# Side-chain swaps in a minibinder against a Lentisphaerota response regulator domain

The target is a response regulatory domain-containing protein from Lentisphaerota, and the binder is a helical miniprotein of 63 residues. All structures and binding outcomes described here are computed, not measured.

Target sequence: MIIEKKKNKIIQVFMVEDNPDDIELTLEAFKESNREFNVNVAQDGIEAMKYLRMEGEFTQRPYPDLILLDLNMPRMNGFEVLEEINKDHKLKEIPVAVLSISQSENDKSKVKNLNARAYFVKPTGLDGLFNVIQELVSIVENK

Starting design: GFKSPKLYLKVVKEMLKRYENADDVKDARAVIKADFPELSDEQVEEVYKSFVRVWKLRKAKKQ

Co-folded model of the target and the binder:
Amino acid sequence: MIIEKKKNKIIQVFMVEDNPDDIELTLEAFKESNREFNVNVAQDGIEAMKYLRMEGEFTQRPYPDLILLDLNMPRMNGFEVLEEINKDHKLKEIPVAVLSISQSENDKSKVKNLNARAYFVKPTGLDGLFNVIQELVSIVENK
Amino acid sequence: GFKSPKLYLKVVKEMLKRYENADDVKDARAVIKADFPELSDEQVEEVYKSFVRVWKLRKAKKQ
């Protein structure tokens, strides 16, 4: 066992989020955490599915260890993205964590039924996002 | 709280720059109030908590 002589593996995160301010805050939280992340971002569900399916310019995208998915997006919302992921036998193996402003039990139940690994209510600041990121690391390490 | 993360993050980043080489952050609440008088007491505490947490993480990484 020589793995502990090397740095921890860089966690590949694919984030789907349309709000530029939320993207900036979340990227800052990943940057300031005590683990290394490579974060790629899609700003709507159409682009997210092109990325995940390796279409167009995404034929050489890194394989995600985790998908961080917002529900409220234009053109193709997060429920629709999650539905498409769950239909694909390869993509559904990637853990999906939902990050949403909604506190609705109906929304939480719906994403759980679509194989989401976790549901987080969007924090308003870095402190809450650090707690989310700790949970994301646990998901990746226990998959 | 903050209506948008933009101002919040600006303040946190400015505080991190100010305290980059500091040994402690004891006066940070007062500095936030002085430099950003538009913030409510609740907003000052929200920024302070996040700033202190990130500052400590950065200090630990330098070890």

The starting design rests on the target through helices 1 and 3. In helix 1, P5, Y8 and L9 gather around target L25, and K13 forms salt bridges with target E24 and E28. In helix 3, R53 and V54 lie against target F130, R53 and R58 pair with target D127 and E32, and E46 and K61 add hydrogen bonds.

Each candidate carries a few swaps in the binder and is compared with the template, the best design up to that point.

## Candidate 1: V54->W and L57->K

Tryptophan replaces V54, which sits against target E32 and F130, and lysine replaces L57, which only grazes the same residues. Predicted affinity decreases sharply. The candidate cannot be placed reliably on the target, so its contacts are unknown. The indole may be too large for the valine's space, and lysine puts a charge beside an aromatic ring that may prefer a nonpolar neighbour.

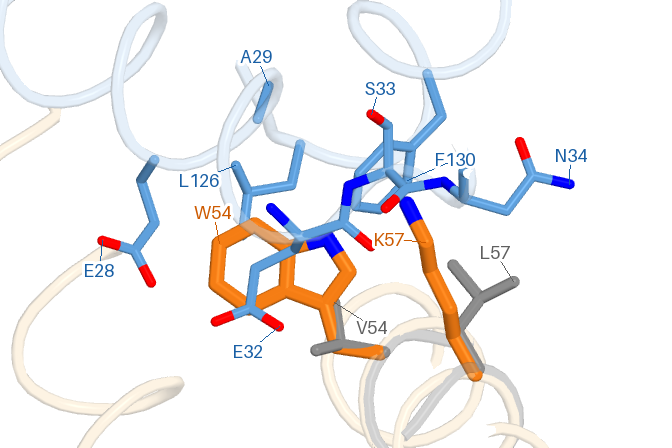
V54->W and L57->K overlaid on the template pose near target E32 and F130, with old side chains gray, new ones orange and target residues blue. Throughout, dashed lines are the polar contacts of just the one model drawn; the text follows the consensus of the predictions, so the two can differ.

## Candidate 2: K6->Q, L9->F and K61->E

Binder K6 brushes target D21, L9 lies across target E24, L25 and E28, and K61 hydrogen-bonds to the backbone of target S33. Swapping all three is predicted to be strongly deleterious. No dependable binding mode emerges. Two positive charges are lost and a negative one is added against an acidic surface, and phenylalanine may also crowd the leucine's site.

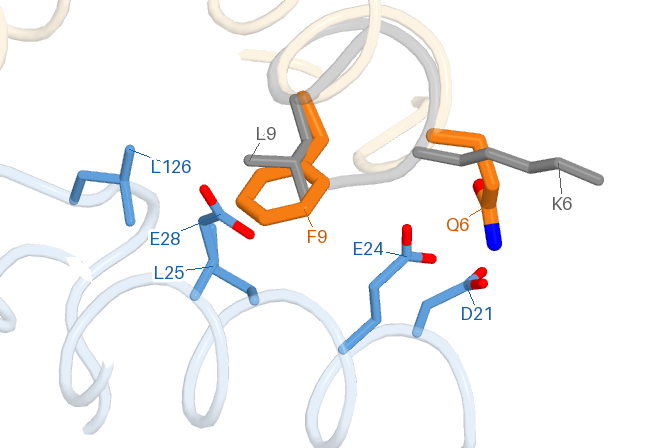
L9->F and K6->Q overlaid on the template pose, with target D21, E24, L25 and E28.

## Candidate 3: K13->V, R53->V and R58->K

All three original residues form salt bridges: K13 with target E24 and E28, R53 with target D127, and R58 with target E32. The modelled interaction gets much weaker, and the binder's position becomes uncertain. Lysine keeps the charge at 58, but valine cannot pair with a carboxylate, so lost ion pairs on both helices are a likely cause.

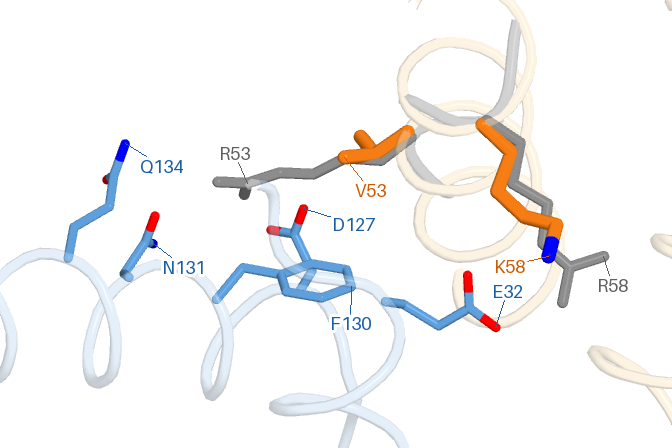
R53->V and R58->K overlaid on the template pose, with target E32, D127 and F130.

## Candidate 4: L9->W, R53->K and R58->F

Tryptophan takes the place of L9 beside target L25, while lysine and phenylalanine replace the arginines that pair with target D127 and E32. The combination is predicted to be highly damaging. Without a trustworthy complex, the explanation is tentative: position 9 may lack room, phenylalanine cannot form a salt bridge, and lysine offers fewer hydrogen bonds than arginine.

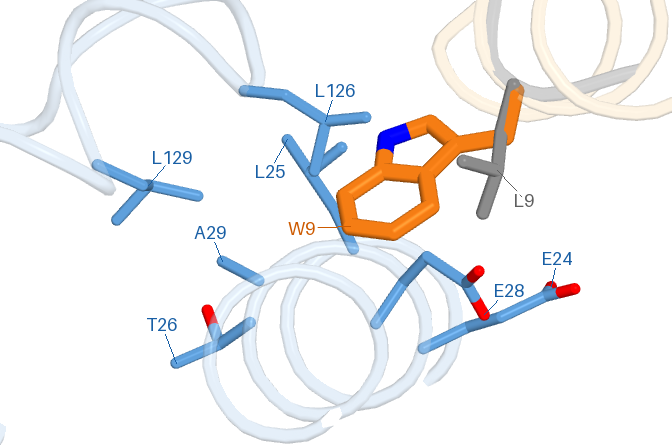
L9->W overlaid on the template pose, among target E24, L25, E28 and L126.

## Candidate 5: E14->F and L16->Q

These helix 1 swaps alter E14 and L16, neither of which touches the target consistently. Predicted affinity decreases, and the binding mode is left unresolved. Contacts do not explain this result. A polar residue in place of leucine, or an aromatic one in place of glutamate, could disturb the binder's own fold.

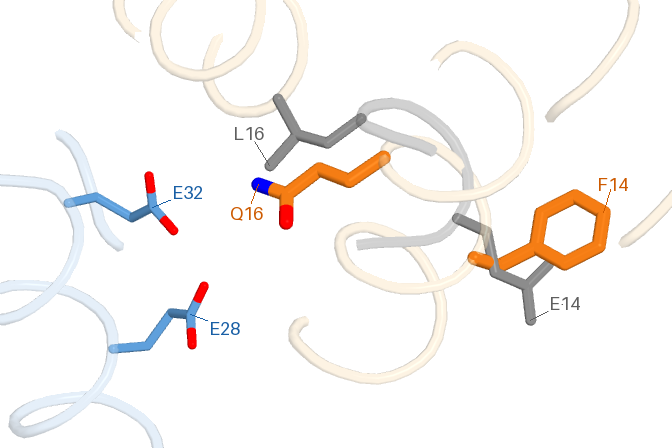
L16->Q and E14->F, shown with target E28 and E32.

## Candidate 6: P5->E and E46->V

Glutamate replaces P5, which rests on target D21 and L25, and valine replaces E46, which hydrogen-bonds to target T124. The pair is predicted to be deleterious. No arrangement of the complex is convincing, but a carboxylate at position 5 would probably be repelled by target D21, and a valine side chain cannot accept a hydrogen bond.

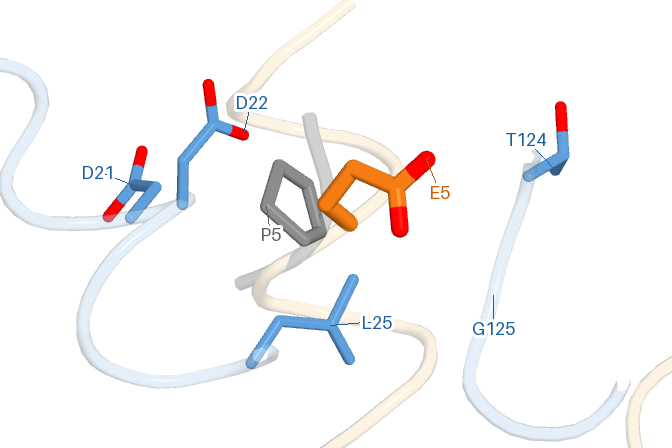
P5->E beside target D21, D22 and L25.

## Candidate 7: Y8->E and L9->Y

Binder Y8 covers target L25, G125 and L126 and hydrogen-bonds to the L126 backbone, while its neighbour L9 also meets target L25. With glutamate and tyrosine in their places, the modelled interaction gets weaker. The pose is poorly defined. Glutamate plausibly suits the target's leucines badly, and tyrosine may be too bulky at position 9.

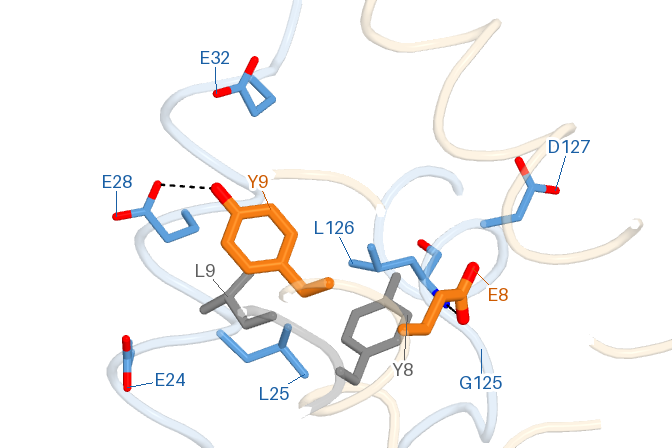
L9->Y and Y8->E, with target L25, E28, G125 and L126.

## Candidate 8: K6->R, K13->I and K61->Y

Three lysines change: K6 at the edge of target D21, K13 between target E24 and E28, and K61 at the backbone of target S33. Predicted affinity decreases steeply, with no reliable placement of the binder. Isoleucine, like valine earlier, removes the charge that complements the two glutamates, although the other swaps may contribute.

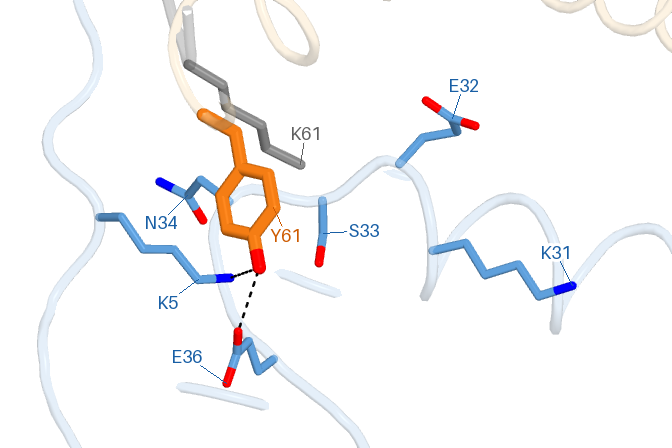
K61->Y near target E32, S33 and N34.

## Candidate 9: Y8->W and K61->E

Tryptophan replaces Y8, which meets target L25 and hydrogen-bonds to the target L126 backbone, and glutamate replaces K61 at target S33. These swaps are predicted to be very damaging. The complex is too uncertain to inspect. Tryptophan stays aromatic but changes the shape and lacks the hydroxyl, and the charge reversal at 61 may be unwelcome near target E32.

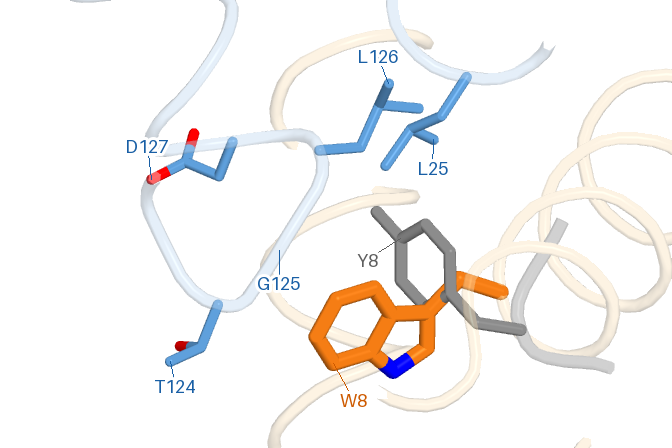
Y8->W next to target L25, G125 and L126.

## Candidate 10: S4->A and V54->T

Alanine replaces S4, a loop residue in marginal contact with target D21, and threonine replaces V54 against target E32 and F130. The modelled interaction gets far weaker, and no clear pose remains. Threonine matches valine in size, so its polarity beside target F130 may matter. Alternatively, serine may be needed to cap the start of helix 1.

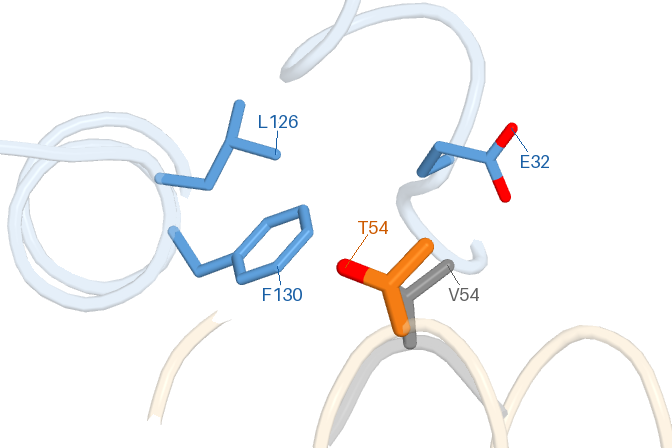
V54->T with target E32, L126 and F130.

## Candidate 11: S4->N, R53->T and K61->E

Binder S4 skims target D21, R53 engages target D127 and F130, and K61 reaches target S33. Their replacement is predicted to be severely deleterious. The binder finds no well-supported position. Threonine is short and uncharged, so it probably loses both of the arginine's partners, and glutamate at 61 makes the binder less positive still.

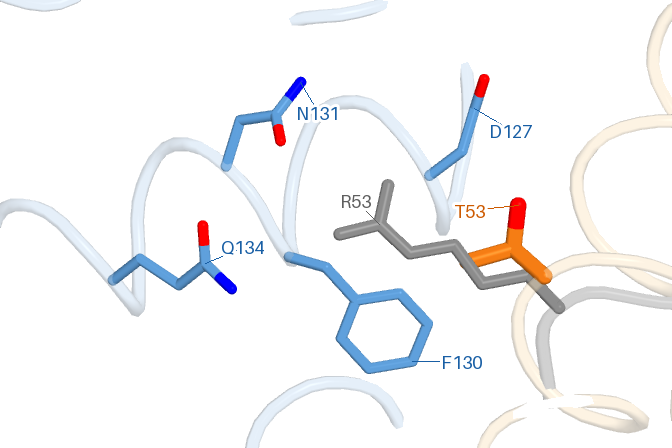
R53->T near target D127, F130 and N131.

## Candidate 12: L9->F, R53->E and K61->Q

Phenylalanine replaces L9 at target L25, glutamate replaces R53 at target D127, and glutamine replaces K61 at target S33. Predicted affinity decreases greatly, and the docking is again unreliable. Turning a salt bridge into a pair of like charges is an obvious suspect, but L9->F also appears in candidate 2 and may share the blame.

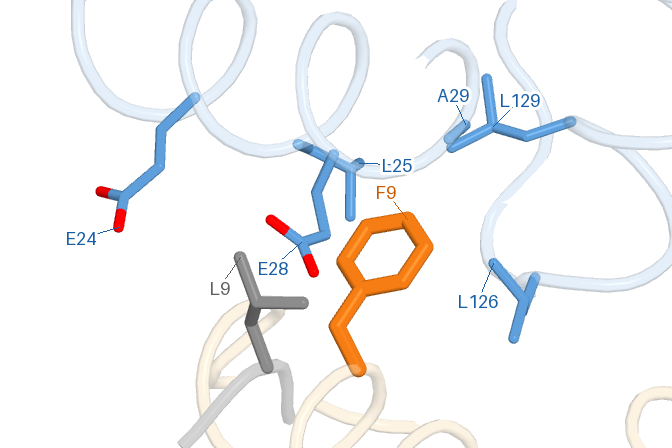
L9->F among target E24, L25, E28 and L126.

## Candidate 13: S50->A and L57->M

Both swaps lie in helix 3, where S50 lightly contacts target L126 and D127, and L57 lightly contacts target E32 and F130. The pair is predicted to be beneficial, and this candidate becomes the template.

A50 now nestles against target L126, and M57 lies along target S33 and F130. Binder L9 also reaches target L126, while E46 loses its hydrogen bond to target T124. Alanine favors a helix and suits a leucine neighbour, and flexible methionine may fit the surface more closely than leucine. Their separate contributions are unknown.

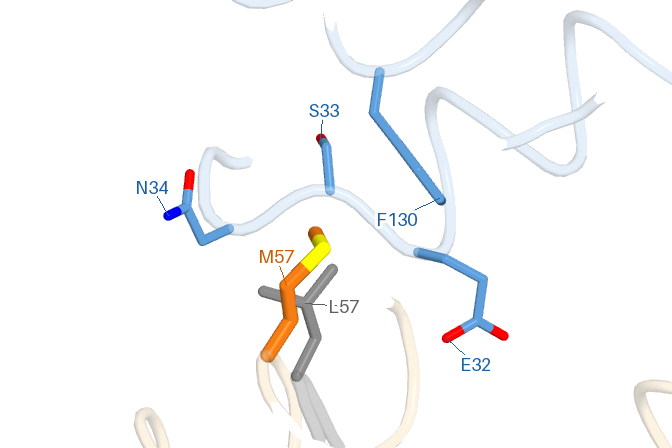
L57->M with target E32, S33, N34 and F130.

## Candidate 14: K6->Q and L9->P

In the new template, K6 forms a salt bridge with target E24, and L9 contacts target E24, L25, E28 and L126. Introducing glutamine and proline makes the modelled interaction much weaker. No credible pose is obtained. Proline probably distorts helix 1 while removing the leucine's contacts, and glutamine gives up the ion pair.

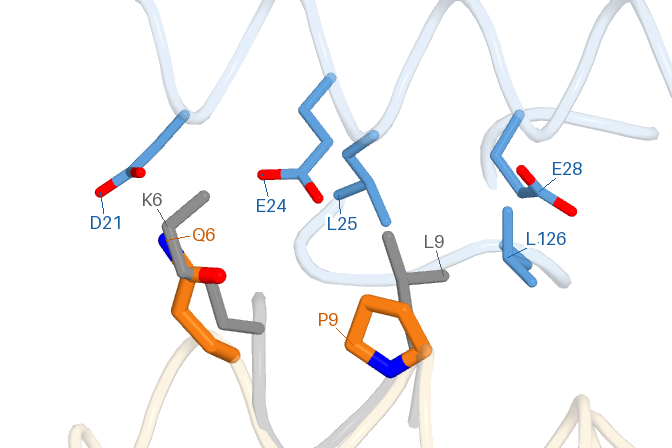
L9->P and K6->Q overlaid on the template pose, with target D21, E24, L25 and L126.

## Candidate 15: P5->A, Q43->E and M57->K

Binder P5 sits on target D21 and L25, Q43 has no lasting target contact, and M57 rests against target S33 and F130. Together, the swaps are predicted to be strongly damaging.

A5 keeps the proline's partners, and E43 stays clear of the target. K57, however, leaves target F130 and only skirts target E32, S33 and N34. The contact of A50 with target L126 and the hydrogen bond from K61 also disappear. This pattern suggests that lysine at 57, also present in candidate 1, loosens helix 3, though the swap is never tested alone.

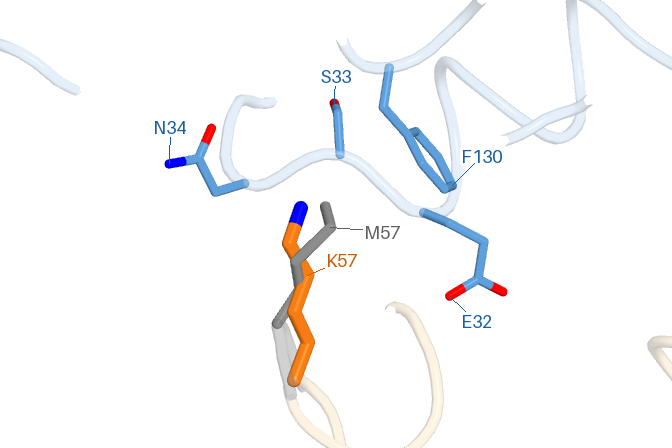
M57->K with target E32, S33, N34 and F130.

## Candidate 16: V12->F, K13->R and Q43->I

In the template, V12 just reaches target L126, K13 lies against target E28 and forms a salt bridge with it, and Q43 makes no persistent contact. With phenylalanine, arginine and isoleucine in their places, predicted affinity increases substantially. This candidate becomes the template.

F12 spreads across target E28, E32 and L126, R13 bridges both target E24 and E28, and I43 only brushes target T124. The binder shifts, bringing its F2 against target D22 and L25, with a backbone hydrogen bond to D22. In exchange, L9 leaves target L126, M57 leaves target F130, and R53 loses its hydrogen bond to the target D127 backbone. The ring probably fills space that valine leaves empty, and arginine's broad charged group suits two carboxylates, but no swap can be credited individually.

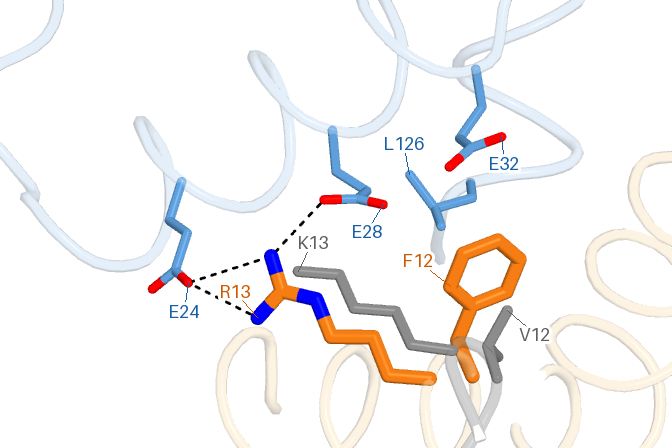
K13->R and V12->F with target E24, E28, E32 and L126.

## Candidate 17: D27->G and D35->Q

These swaps remove two aspartates from helix 2, neither in regular contact with the target. The change is predicted to be neutral, and the template is retained. G27 and Q35 also stay off the interface, which suggests that shedding negative charge here does little for the modelled interaction.

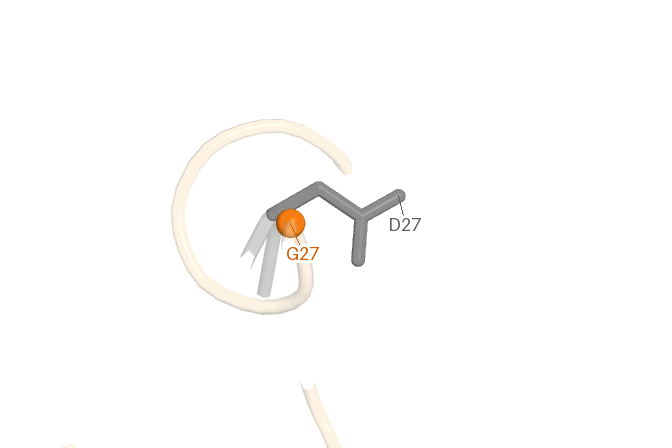
D27->G, with no target residue close enough to be drawn.

## The final design

Candidate 16 is the best design overall. It carries S50->A and L57->M together with V12->F, K13->R and Q43->I. Its predicted affinity is far higher than that of the starting design, and its interface is modelled with confidence.

Final sequence: GFKSPKLYLKVFREMLKRYENADDVKDARAVIKADFPELSDEIVEEVYKAFVRVWKMRKAKKQ

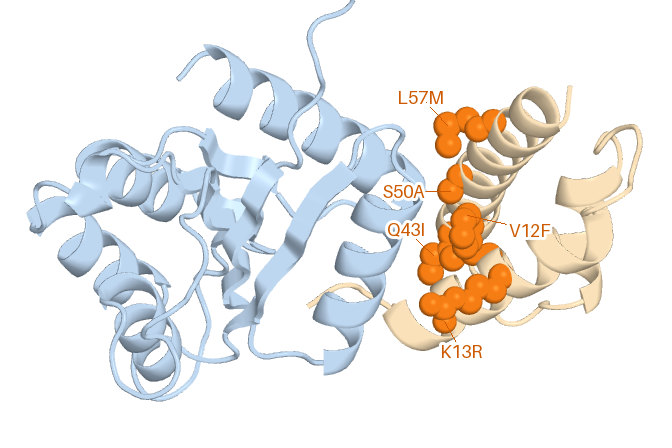
The whole final complex, with the target pale blue, the binder pale orange and the side chains that differ from the start as orange spheres.

## What the predictions favor

The predictions favor a binder that covers target L25, L126 and F130 with nonpolar side chains and meets the surrounding acids with positive charges. Because the swaps come in groups, the preferences at single positions are inferences.

Binder F2, P5, Y8 and L9 surround target L25. The favored pattern is tyrosine at 8, which also bonds to the target L126 backbone, leucine at 9, and an aromatic ring at 12 reaching target L126. On helix 3, it is small nonpolar residues at 50 and 54, against target L126 and F130 respectively, with methionine preferred over lysine at 57.

Arginines at 13, 53 and 58 pair with target E24 and E28, D127, and E32, respectively. Binder E42 hydrogen-bonds to target T124, and E46 bonds to the target backbone from G125 to G128 despite the like charge of nearby target D127.

The changes to avoid are those that recur in, or offer likely explanations for, candidates with lower predicted affinity: aromatics or proline at 9, replacement of Y8, a bulky or polar residue at 54, loss of the salt-bridging charges, and new acidic residues facing this already acidic surface.